Target, interleukin 26 from Cyprinoidei, a cytokine: MRIVTLLTLCAVLWCSQGRKQEECLNQHITPPMIKDMMETSELIQKSLPKDNAPFHRILGKLKNCSKKLNVADFKRILEIYNEHVFQKLWKNNSQQLPKMFMGSFLRLKYKMEICETEGSQTLSLCGEENLKTIEDTIKMLQPKSLLKAQSEFRQVLVWISIAMDKSRTHEIH
Starting binder, a 77-residue minibinder and the first baseline: NIQEILDRILDALDEILEILNEILDALEEANREGGSPEIEEAIEAVKEAIRAVADITYKVLNIDYDLELIIHYWEKQ

The two are predicted to dock like this:
């Protein structure tokens, strides 16, 4: 068997697995769901008191490689936000906006877990290099980091929306 | 490139916030060692500056998020 034939088969299998994960996102997550979460997150941000807030953009290191983020990366980001941000901010909160947001967030996290399980991808290089540092920064700077991280979650929703749109574009062709 | 400009602005705002917090910490330490009305006035002025810079940072972040979506959809056309 020629080495070129093996490399071609490996490339085809790799592309097929990546496309399957992106198709999963579009099957389980809808643009209206993401839009509603962005609007709710913005309303929560506007309702919070402005104080001597965060020093640094927590997600800033992901921006240069955000186009390379995959489902495994998004799952990990949502896990970090659940455990270190939203549960700490709003565990047992009965106010309407945080309660609505948490419901939608947990559904998003569950759908991402389904799609990560269906795929075989691991963290991207972007995720491997940066997500541990982001998690440690959030943990080290608490409680100041909680509101800052919450305000940056809209960035995660933007990246997910872009990933979903790229999958839709490929399906049309 | 607009997104790089916004990132540089956000980096500068973060640096300003860090400096202001260091100044606040030094003023609060000086106030504990032997305060004065002037030190207390300086503390309140620095706190006001921190709030203003933090507010600007949030506004720039929201513009940056919206712009990322706009550029993505524009490039598809």
């Amino acid at each position: 068997m020629r080495i070129v034939t093996l490399l071609t088969l490996c490339a085809v299998l790799w592309c097929s697995q990546g496309r399957k994960q992106e198709e999963c996102l579009n099957q389980h997550i809808t643009p209206p769901m993401i839009k509603d979460m962005m609007e709710t997150s913005e309303l929560i941000q506007k309702s919070l008191p402005k104080d001597n807030a965060p020093f640094h953009r927590i997600l800033g290191k992901l921006k240069n490689c955000s186009k390379k983020l995959n489902v495994a990366d998004f799952k990990r980001i949502l896990e970090i936000y659940n455990e270190h941000v939203f549960q700490k901010l709003w565990k047992n909160n009965s106010q309407q906006l945080p309660k609505m947001f948490m419901g939608s967030f947990l559904r998003l996290k569950y759908k991402m877990e389904i799609c990560e399980t269906e795929g075989s991808q691991t963290l991207s290089l972007c995720g491997e290099e940066n997500l541990k540092t982001i998690e440690d920064t959030i943990k080290m700077l608490q409680p100041k980091s909680l509101l800052k991280a919450q305000s940056e979650f809209r960035q995660v929703l933007v990246w997910i929306s872009i990933a979903m749109d790229k999958s839709r574009t490929h399906e049309i062709h | 490139n607009i997104q790089e400009i916004l990132d540089r602005i956000l980096d500068a705002l973060d640096e300003i916030l860090e400096i202001l917090n260091e100044i606040l910490d030094a003023l609060e330490e000086a106030n504990r060692e032997g305060g004065s009305p002037e030190i207390e006035e300086a503390i309140e002025a620095v706190k006001e500056a921190i709030r203003a810079v933090a507010d600007i940072t949030y506004k720039v972040l929201n513009i940056d998020y919206d712009l990322e979506l706009i550029i993505h959809y524009w490039e598809k056309q």

The site on the target combines helix surface with one loop. The loop runs from K50 to R57, with N52, P54 and F55 in its middle. The helices supply a greasy patch (M38, V158, I162) ringed by polar and charged residues: E42, Q45, K63, S151, R154, Q155 and D165. Two binder helices make the contacts. On the first, D7 and D11 pair with target R57, and D14 lies against target F55. On the second, L69 fills the greasy patch, D64 and D66 pair with target K63 and R154, E68 hydrogen-bonds to target Q155 and W159, and H72 and K76 reach target D165.

Every structure and every binding effect here is computed, read from how a structure prediction model scores the interface; none is measured.

Trial 1 makes the edit D11->G + D14->T + N21->W in the binder's first helix. Per the model, it probably does not alter affinity for the target, so the baseline stays. Binder D11 had a salt bridge with target R57, and G11 has nothing to offer there. T14 only grazes target P54 and F55. W21 does more than N21 did: it hydrogen-bonds to the backbone of target N52 and rests on N52 and P54. The gains at 21 may offset the lost acid contacts.

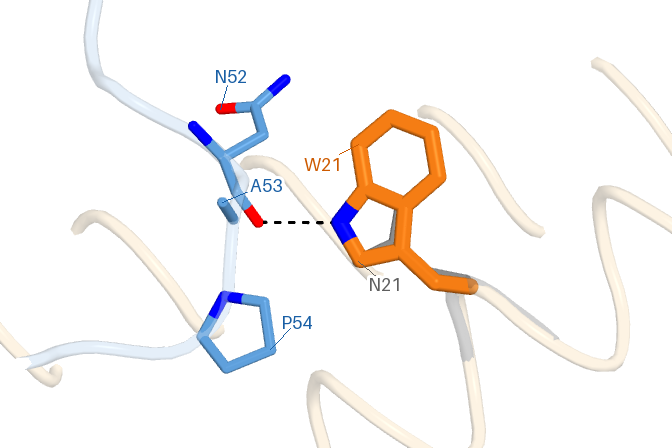
Close-up of N21->W, old side chain gray and new one orange, with target N52, A53 and P54 in blue. Throughout, dashed lines are the polar contacts of just the one model drawn; the text goes by what most predictions agree on, which may be fewer bonds.

Trial 2 makes the edit D11->N + L69->N. If it is tested, it should come out far behind the baseline, which stays. Binder L69 sits against target M38 and V158, and D11 pairs with target R57. With both changed, the model no longer places the binder with confidence, so the new contacts cannot be read. A polar side chain suits a greasy patch poorly, which may be part of the reason, but the two changes are not separated.

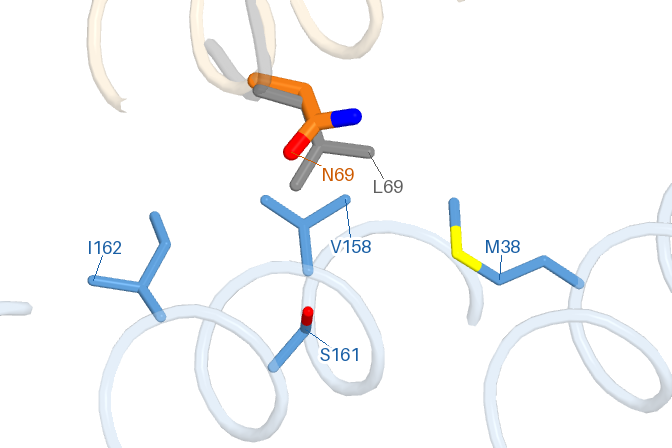
Close-up of L69->N, with target M38, V158, S161 and I162.

Trial 3 makes the edit N21->H + L61->M. Predicted affinity for this variant goes up, and both changes carry forward into a new baseline. N21 only brushed target N52; H21 hydrogen-bonds to that residue's backbone and also rests on target P54. In the second helix, position 61 trades target R57 for F55. The added loop contacts plausibly help, though the share of each change is unknown.

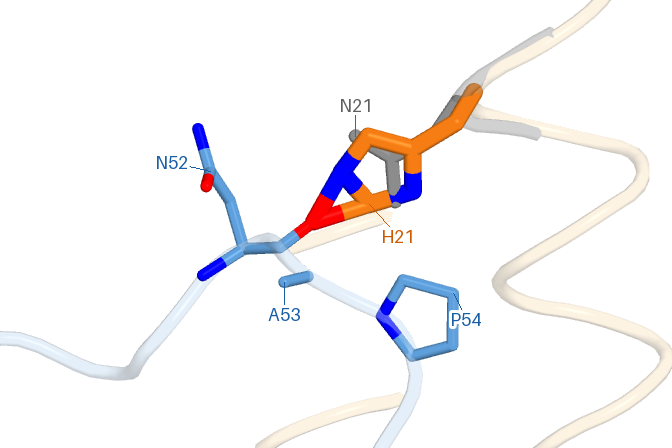
Close-up of N21->H, with target N52, A53 and P54.

Trial 4 makes the edit Y58->F + L69->K. Per the model, it probably lowers affinity for the target by a wide margin, and the baseline stays. Binder Y58 lies among target Q45, K50 and S151, while L69 covers target M38, V158 and I162. The predicted pose is too uncertain to show where F58 and K69 go. A charged lysine is a likely misfit against three greasy residues, but losing the tyrosine's hydroxyl could matter too.

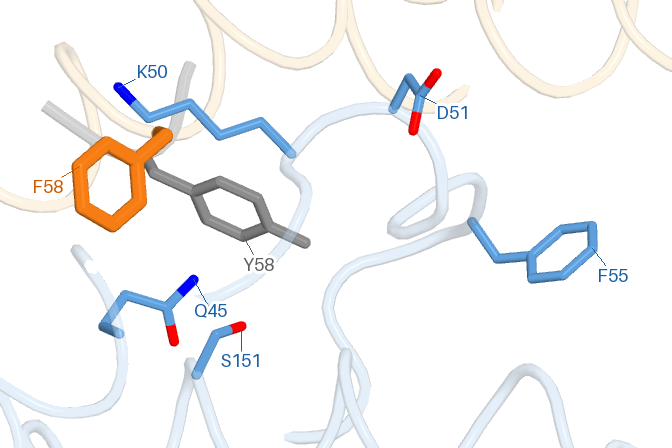
Close-up of Y58->F, with target Q45, K50, D51, F55 and S151.

Trial 5 makes the edit D11->E + L69->Y. If it is tested, it should come out behind the baseline, which stays. E11 keeps the negative charge, yet only skims target R57 where D11 had a salt bridge. Y69 still meets target M38 and V158 but swaps I162 for S161. Y73 gains a hydrogen bond to the backbone of target S161, evidently not enough. The larger, partly polar tyrosine may suit the patch less well than leucine.

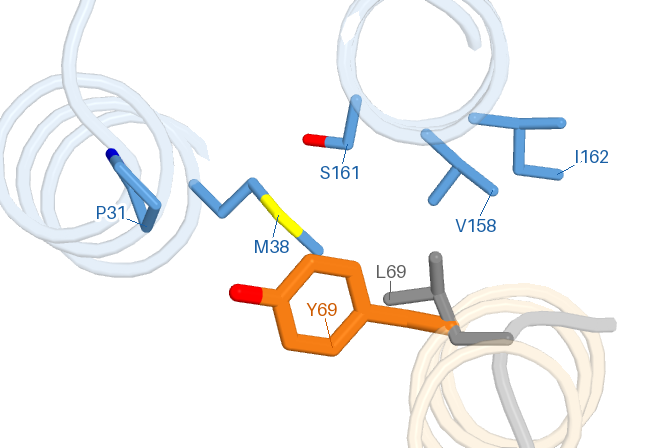
Close-up of L69->Y, with target P31, M38, V158, S161 and I162.

Trial 6 makes the edit D14->R + L17->I. Predicted affinity for this variant stays about the same, and so does the baseline. D14 had hydrogen-bonded to the backbone of target F55; R14 keeps only the contact with target P54. I17 holds P54 as L17 did. Binder D11 loses its salt bridge with target R57 while binder D64 gains one, so one acid may be standing in for another.

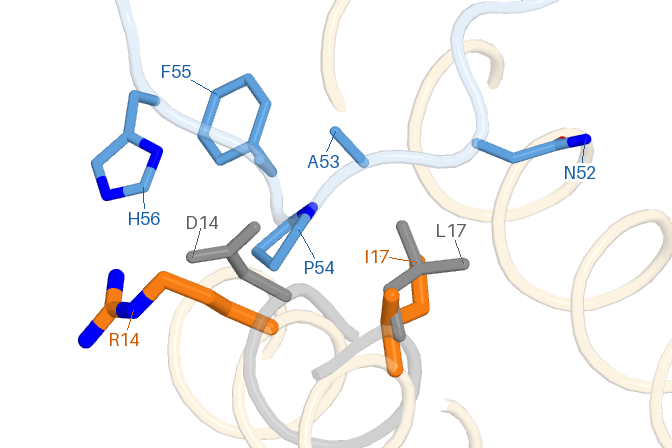
Close-up of D14->R and L17->I, with target N52, A53, P54, F55 and H56.

Trial 7 makes the edit L17->V + N62->D. Per the model, it probably lowers affinity for the target, and the baseline stays. The smaller V17 touches target A53, P54 and F55 only loosely. N62 had hydrogen-bonded to target Q45 and R154; D62 forms a salt bridge with R154 but comes close to target E42, which carries the same charge. That repulsion may cost more than the salt bridge returns, though V17 could share the blame.

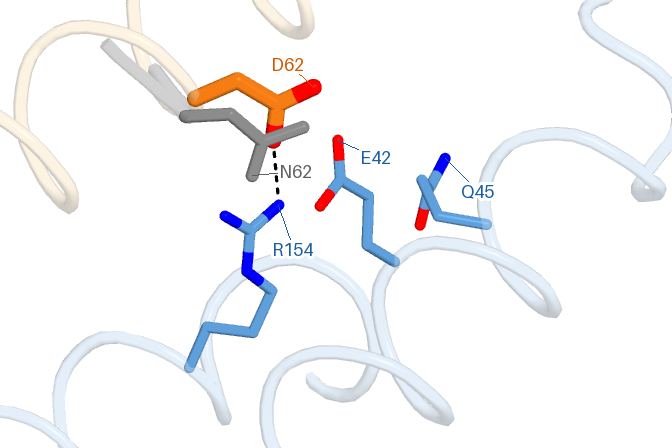
Close-up of N62->D, with target E42, Q45 and R154.

Trial 8 makes the edit Y58->S + L69->I + H72->L. If it is tested, it should come out far behind the baseline, which stays. Y58 touches target Q45, K50 and S151; H72 hydrogen-bonds to target D165 and also lies against I162 and K166. Serine is much smaller than tyrosine, and leucine cannot hydrogen-bond to D165, so polar and surface contacts are probably lost. The pose is not reliable enough to say which change matters most.

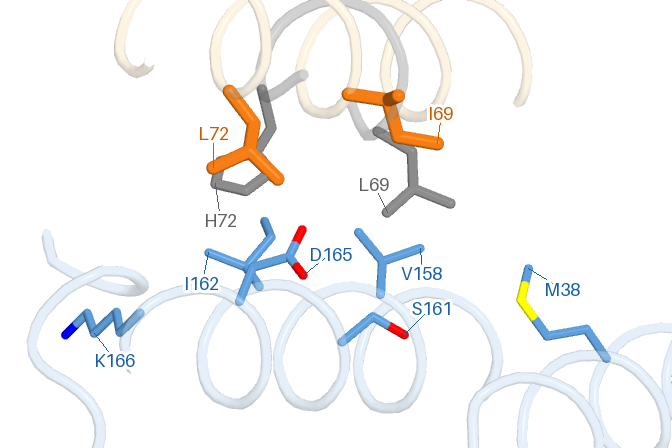
Close-up of H72->L and L69->I, with target M38, V158, S161, I162, D165 and K166.

Trial 9 makes the edit L17->I + A54->I + Y73->L. Predicted affinity for this variant goes down, and the baseline stays. I17 slips from target P54 to a light touch on F55, I54 gains only loose contacts with target D51, N52 and A53, and L73 loses most of Y73's hold on target D165. Binder L69 also drops target V158. Since L17->I was level in trial 6, the bulkier I54 or the lost tyrosine is the likelier cause.

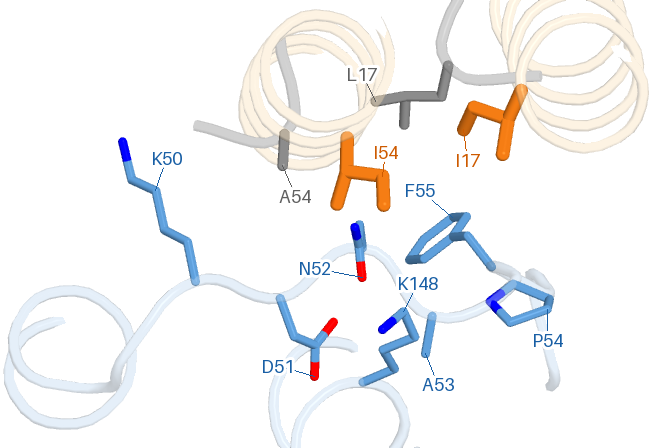
Close-up of A54->I and L17->I, with target K50, D51, N52, A53, P54, F55 and K148.

Trial 10 makes the edit L17->I + L69->I. Per the model, it probably does not alter affinity for the target, and the baseline stays. I17 touches target N52, A53 and P54 lightly. I69 keeps target M38 and V158 but gives up I162. Isoleucine is as greasy as leucine, which may be why the patch accepts it. This also makes L69->I an unlikely main cause of the drop in trial 8.

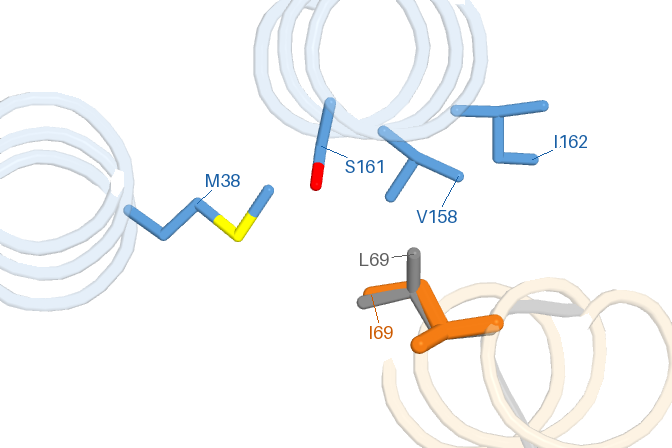
Close-up of L69->I, with target M38, V158, S161 and I162.

Trial 11 makes the edit N62->D + E68->L. If it is tested, it should come out far behind the baseline, which stays. Binder E68 hydrogen-bonds to target Q155 and W159 and lies against V158; leucine cannot make those hydrogen bonds. The pose is again uncertain. N62->D was also present in trial 7, where the predicted loss was smaller, so E68->L may well add to the damage here.

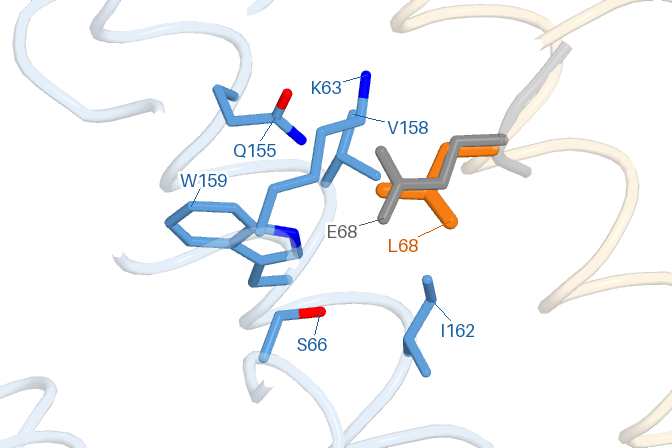
Close-up of E68->L, the variant laid onto the earlier design's pose, with target K63, S66, Q155, V158, W159 and I162.

Trial 12 makes the edit L17->G + R51->M. Predicted affinity for this variant stays about the same, as does the baseline. G17 gives up the contact with target P54. M51 rests on target K50, where R51 had no lasting contact. The new contact may make up for the old, or neither position may weigh much.

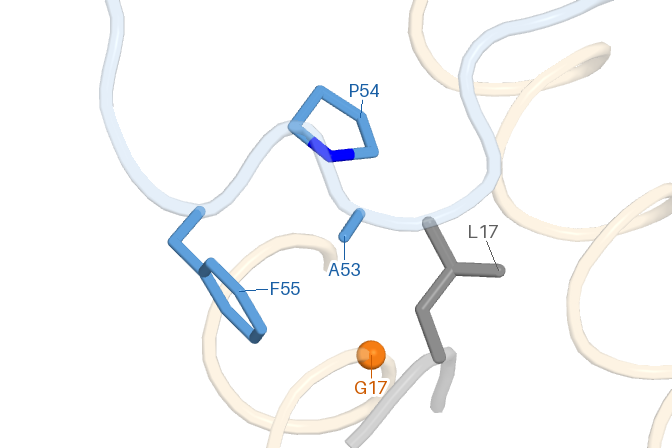
Close-up of L17->G, with target A53, P54 and F55.

Trial 13 makes the edit D11->Y + D14->N. Per the model, it probably does not alter affinity for the target, and the baseline stays. Y11 finds no lasting partner, and D7 also loses its salt bridge with target R57. N14 keeps D14's hydrogen bond to the backbone of target F55. As in trial 6, binder D64 picks up a salt bridge with R57, which may cover the loss.

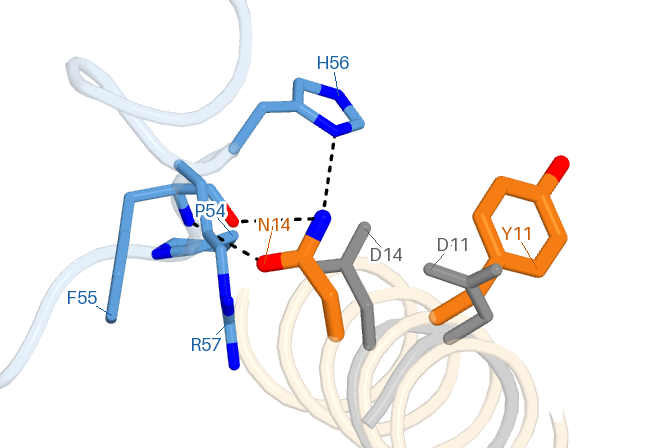
Close-up of D14->N and D11->Y, with target P54, F55, H56 and R57.

Trial 14 makes the edit E18->F + Y65->Q. If it is tested, it should come out ahead of the baseline; both changes carry forward into a new one. Q65 keeps Y65's contacts with target R154 and Q155 and adds a hydrogen bond to R154. F18 touches target P54 only lightly, less than E18 did. The polar glutamine plausibly suits this charged stretch, but F18's part remains unresolved.

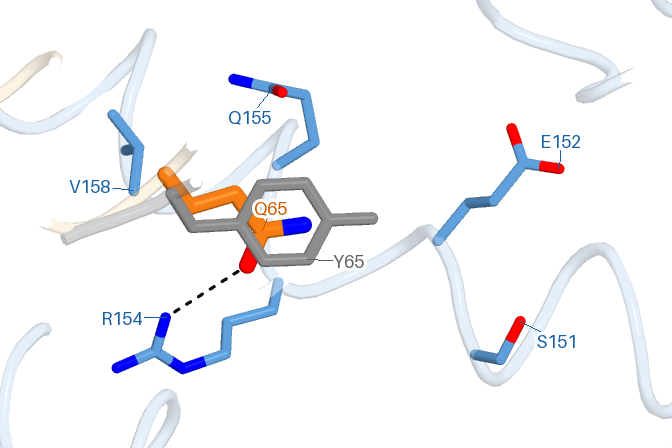
Close-up of Y65->Q, with target S151, E152, R154, Q155 and V158.

Trial 15 makes the edit L17->I + F18->I + T57->F. Predicted affinity for this variant goes up, and all three changes carry forward into a new baseline. L17 and T57 had no lasting contacts in the previous baseline; I17 now rests on target N52, and F57 on N52 and R57. I18 sits against target P54 and F55, which F18 hardly reached. More nonpolar surface against the loop probably helps, even though D14 loses a salt bridge with target R57.

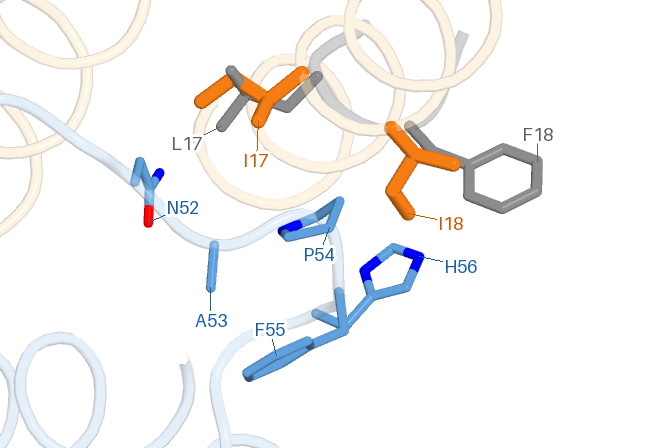
Close-up of F18->I and L17->I, with target N52, A53, P54, F55 and H56.

Trial 16 makes the edit A54->G + L69->F. Per the model, it probably lowers affinity for the target by a wide margin, and the baseline stays. G54 loses A54's contact with target N52. F69 meets target S161 and I162 but lets go of M38 and V158. The bulkier ring seems to fit the patch poorly, though the glycine may contribute.

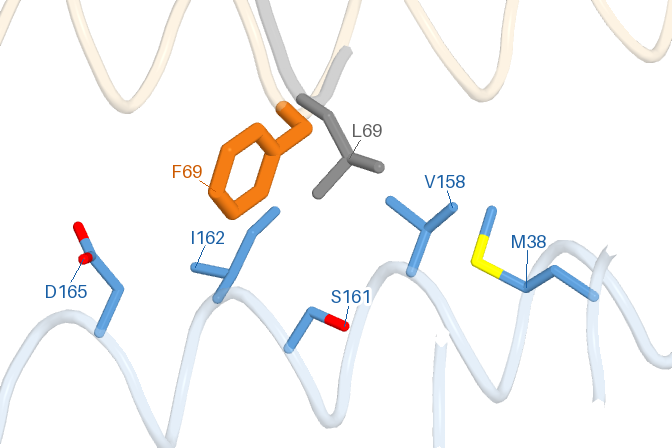
Close-up of L69->F, with target M38, V158, S161, I162 and D165.

The best design overall is therefore the one from trial 15, predicted to bind far better than the start. It carries L17->I, E18->I (by way of F18), N21->H, T57->F, L61->M and Y65->Q.

Final binder: NIQEILDRILDALDEIIIILHEILDALEEANREGGSPEIEEAIEAVKEAIRAVADIFYKVMNIDQDLELIIHYWEKQ

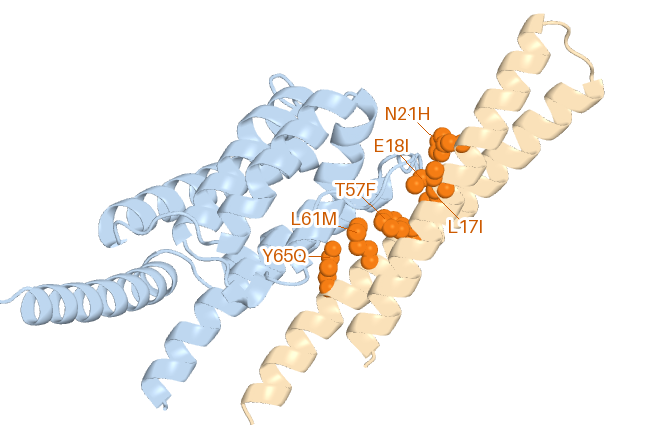
The whole final complex, target pale blue and binder pale orange, with the side chains that differ from the start as orange spheres.

What does this target want from a binder? The predictions favor a greasy side chain of the right shape at 69, against target M38, V158 and I162. Leucine serves, and isoleucine held level once; asparagine, lysine, tyrosine and phenylalanine all came with losses, though always beside another change. Around that patch they favor keeping Y58, N62, E68, H72 and Y73, whose replacements appeared only in losing combinations. An acid at 62 looks risky so near target E42. Position 54 seems best left as alanine.

Against the target's loop, the gains came with H21, I17, I18 and F57, which together cover N52, P54, F55 and R57. Position 17 alone looks forgiving, since even glycine there held level. At 65, glutamine beside target R154 is favored, with the caveat that it arrived together with a change at 18.

Acids facing target R57 and K63 make sense by charge, but no single one is shown to be essential: D11 and D14 were both replaced in variants that held level, sometimes as D64 took up R57. The things to avoid are polar or charged groups in the greasy patch, and the loss of hydrogen-bonding side chains around it.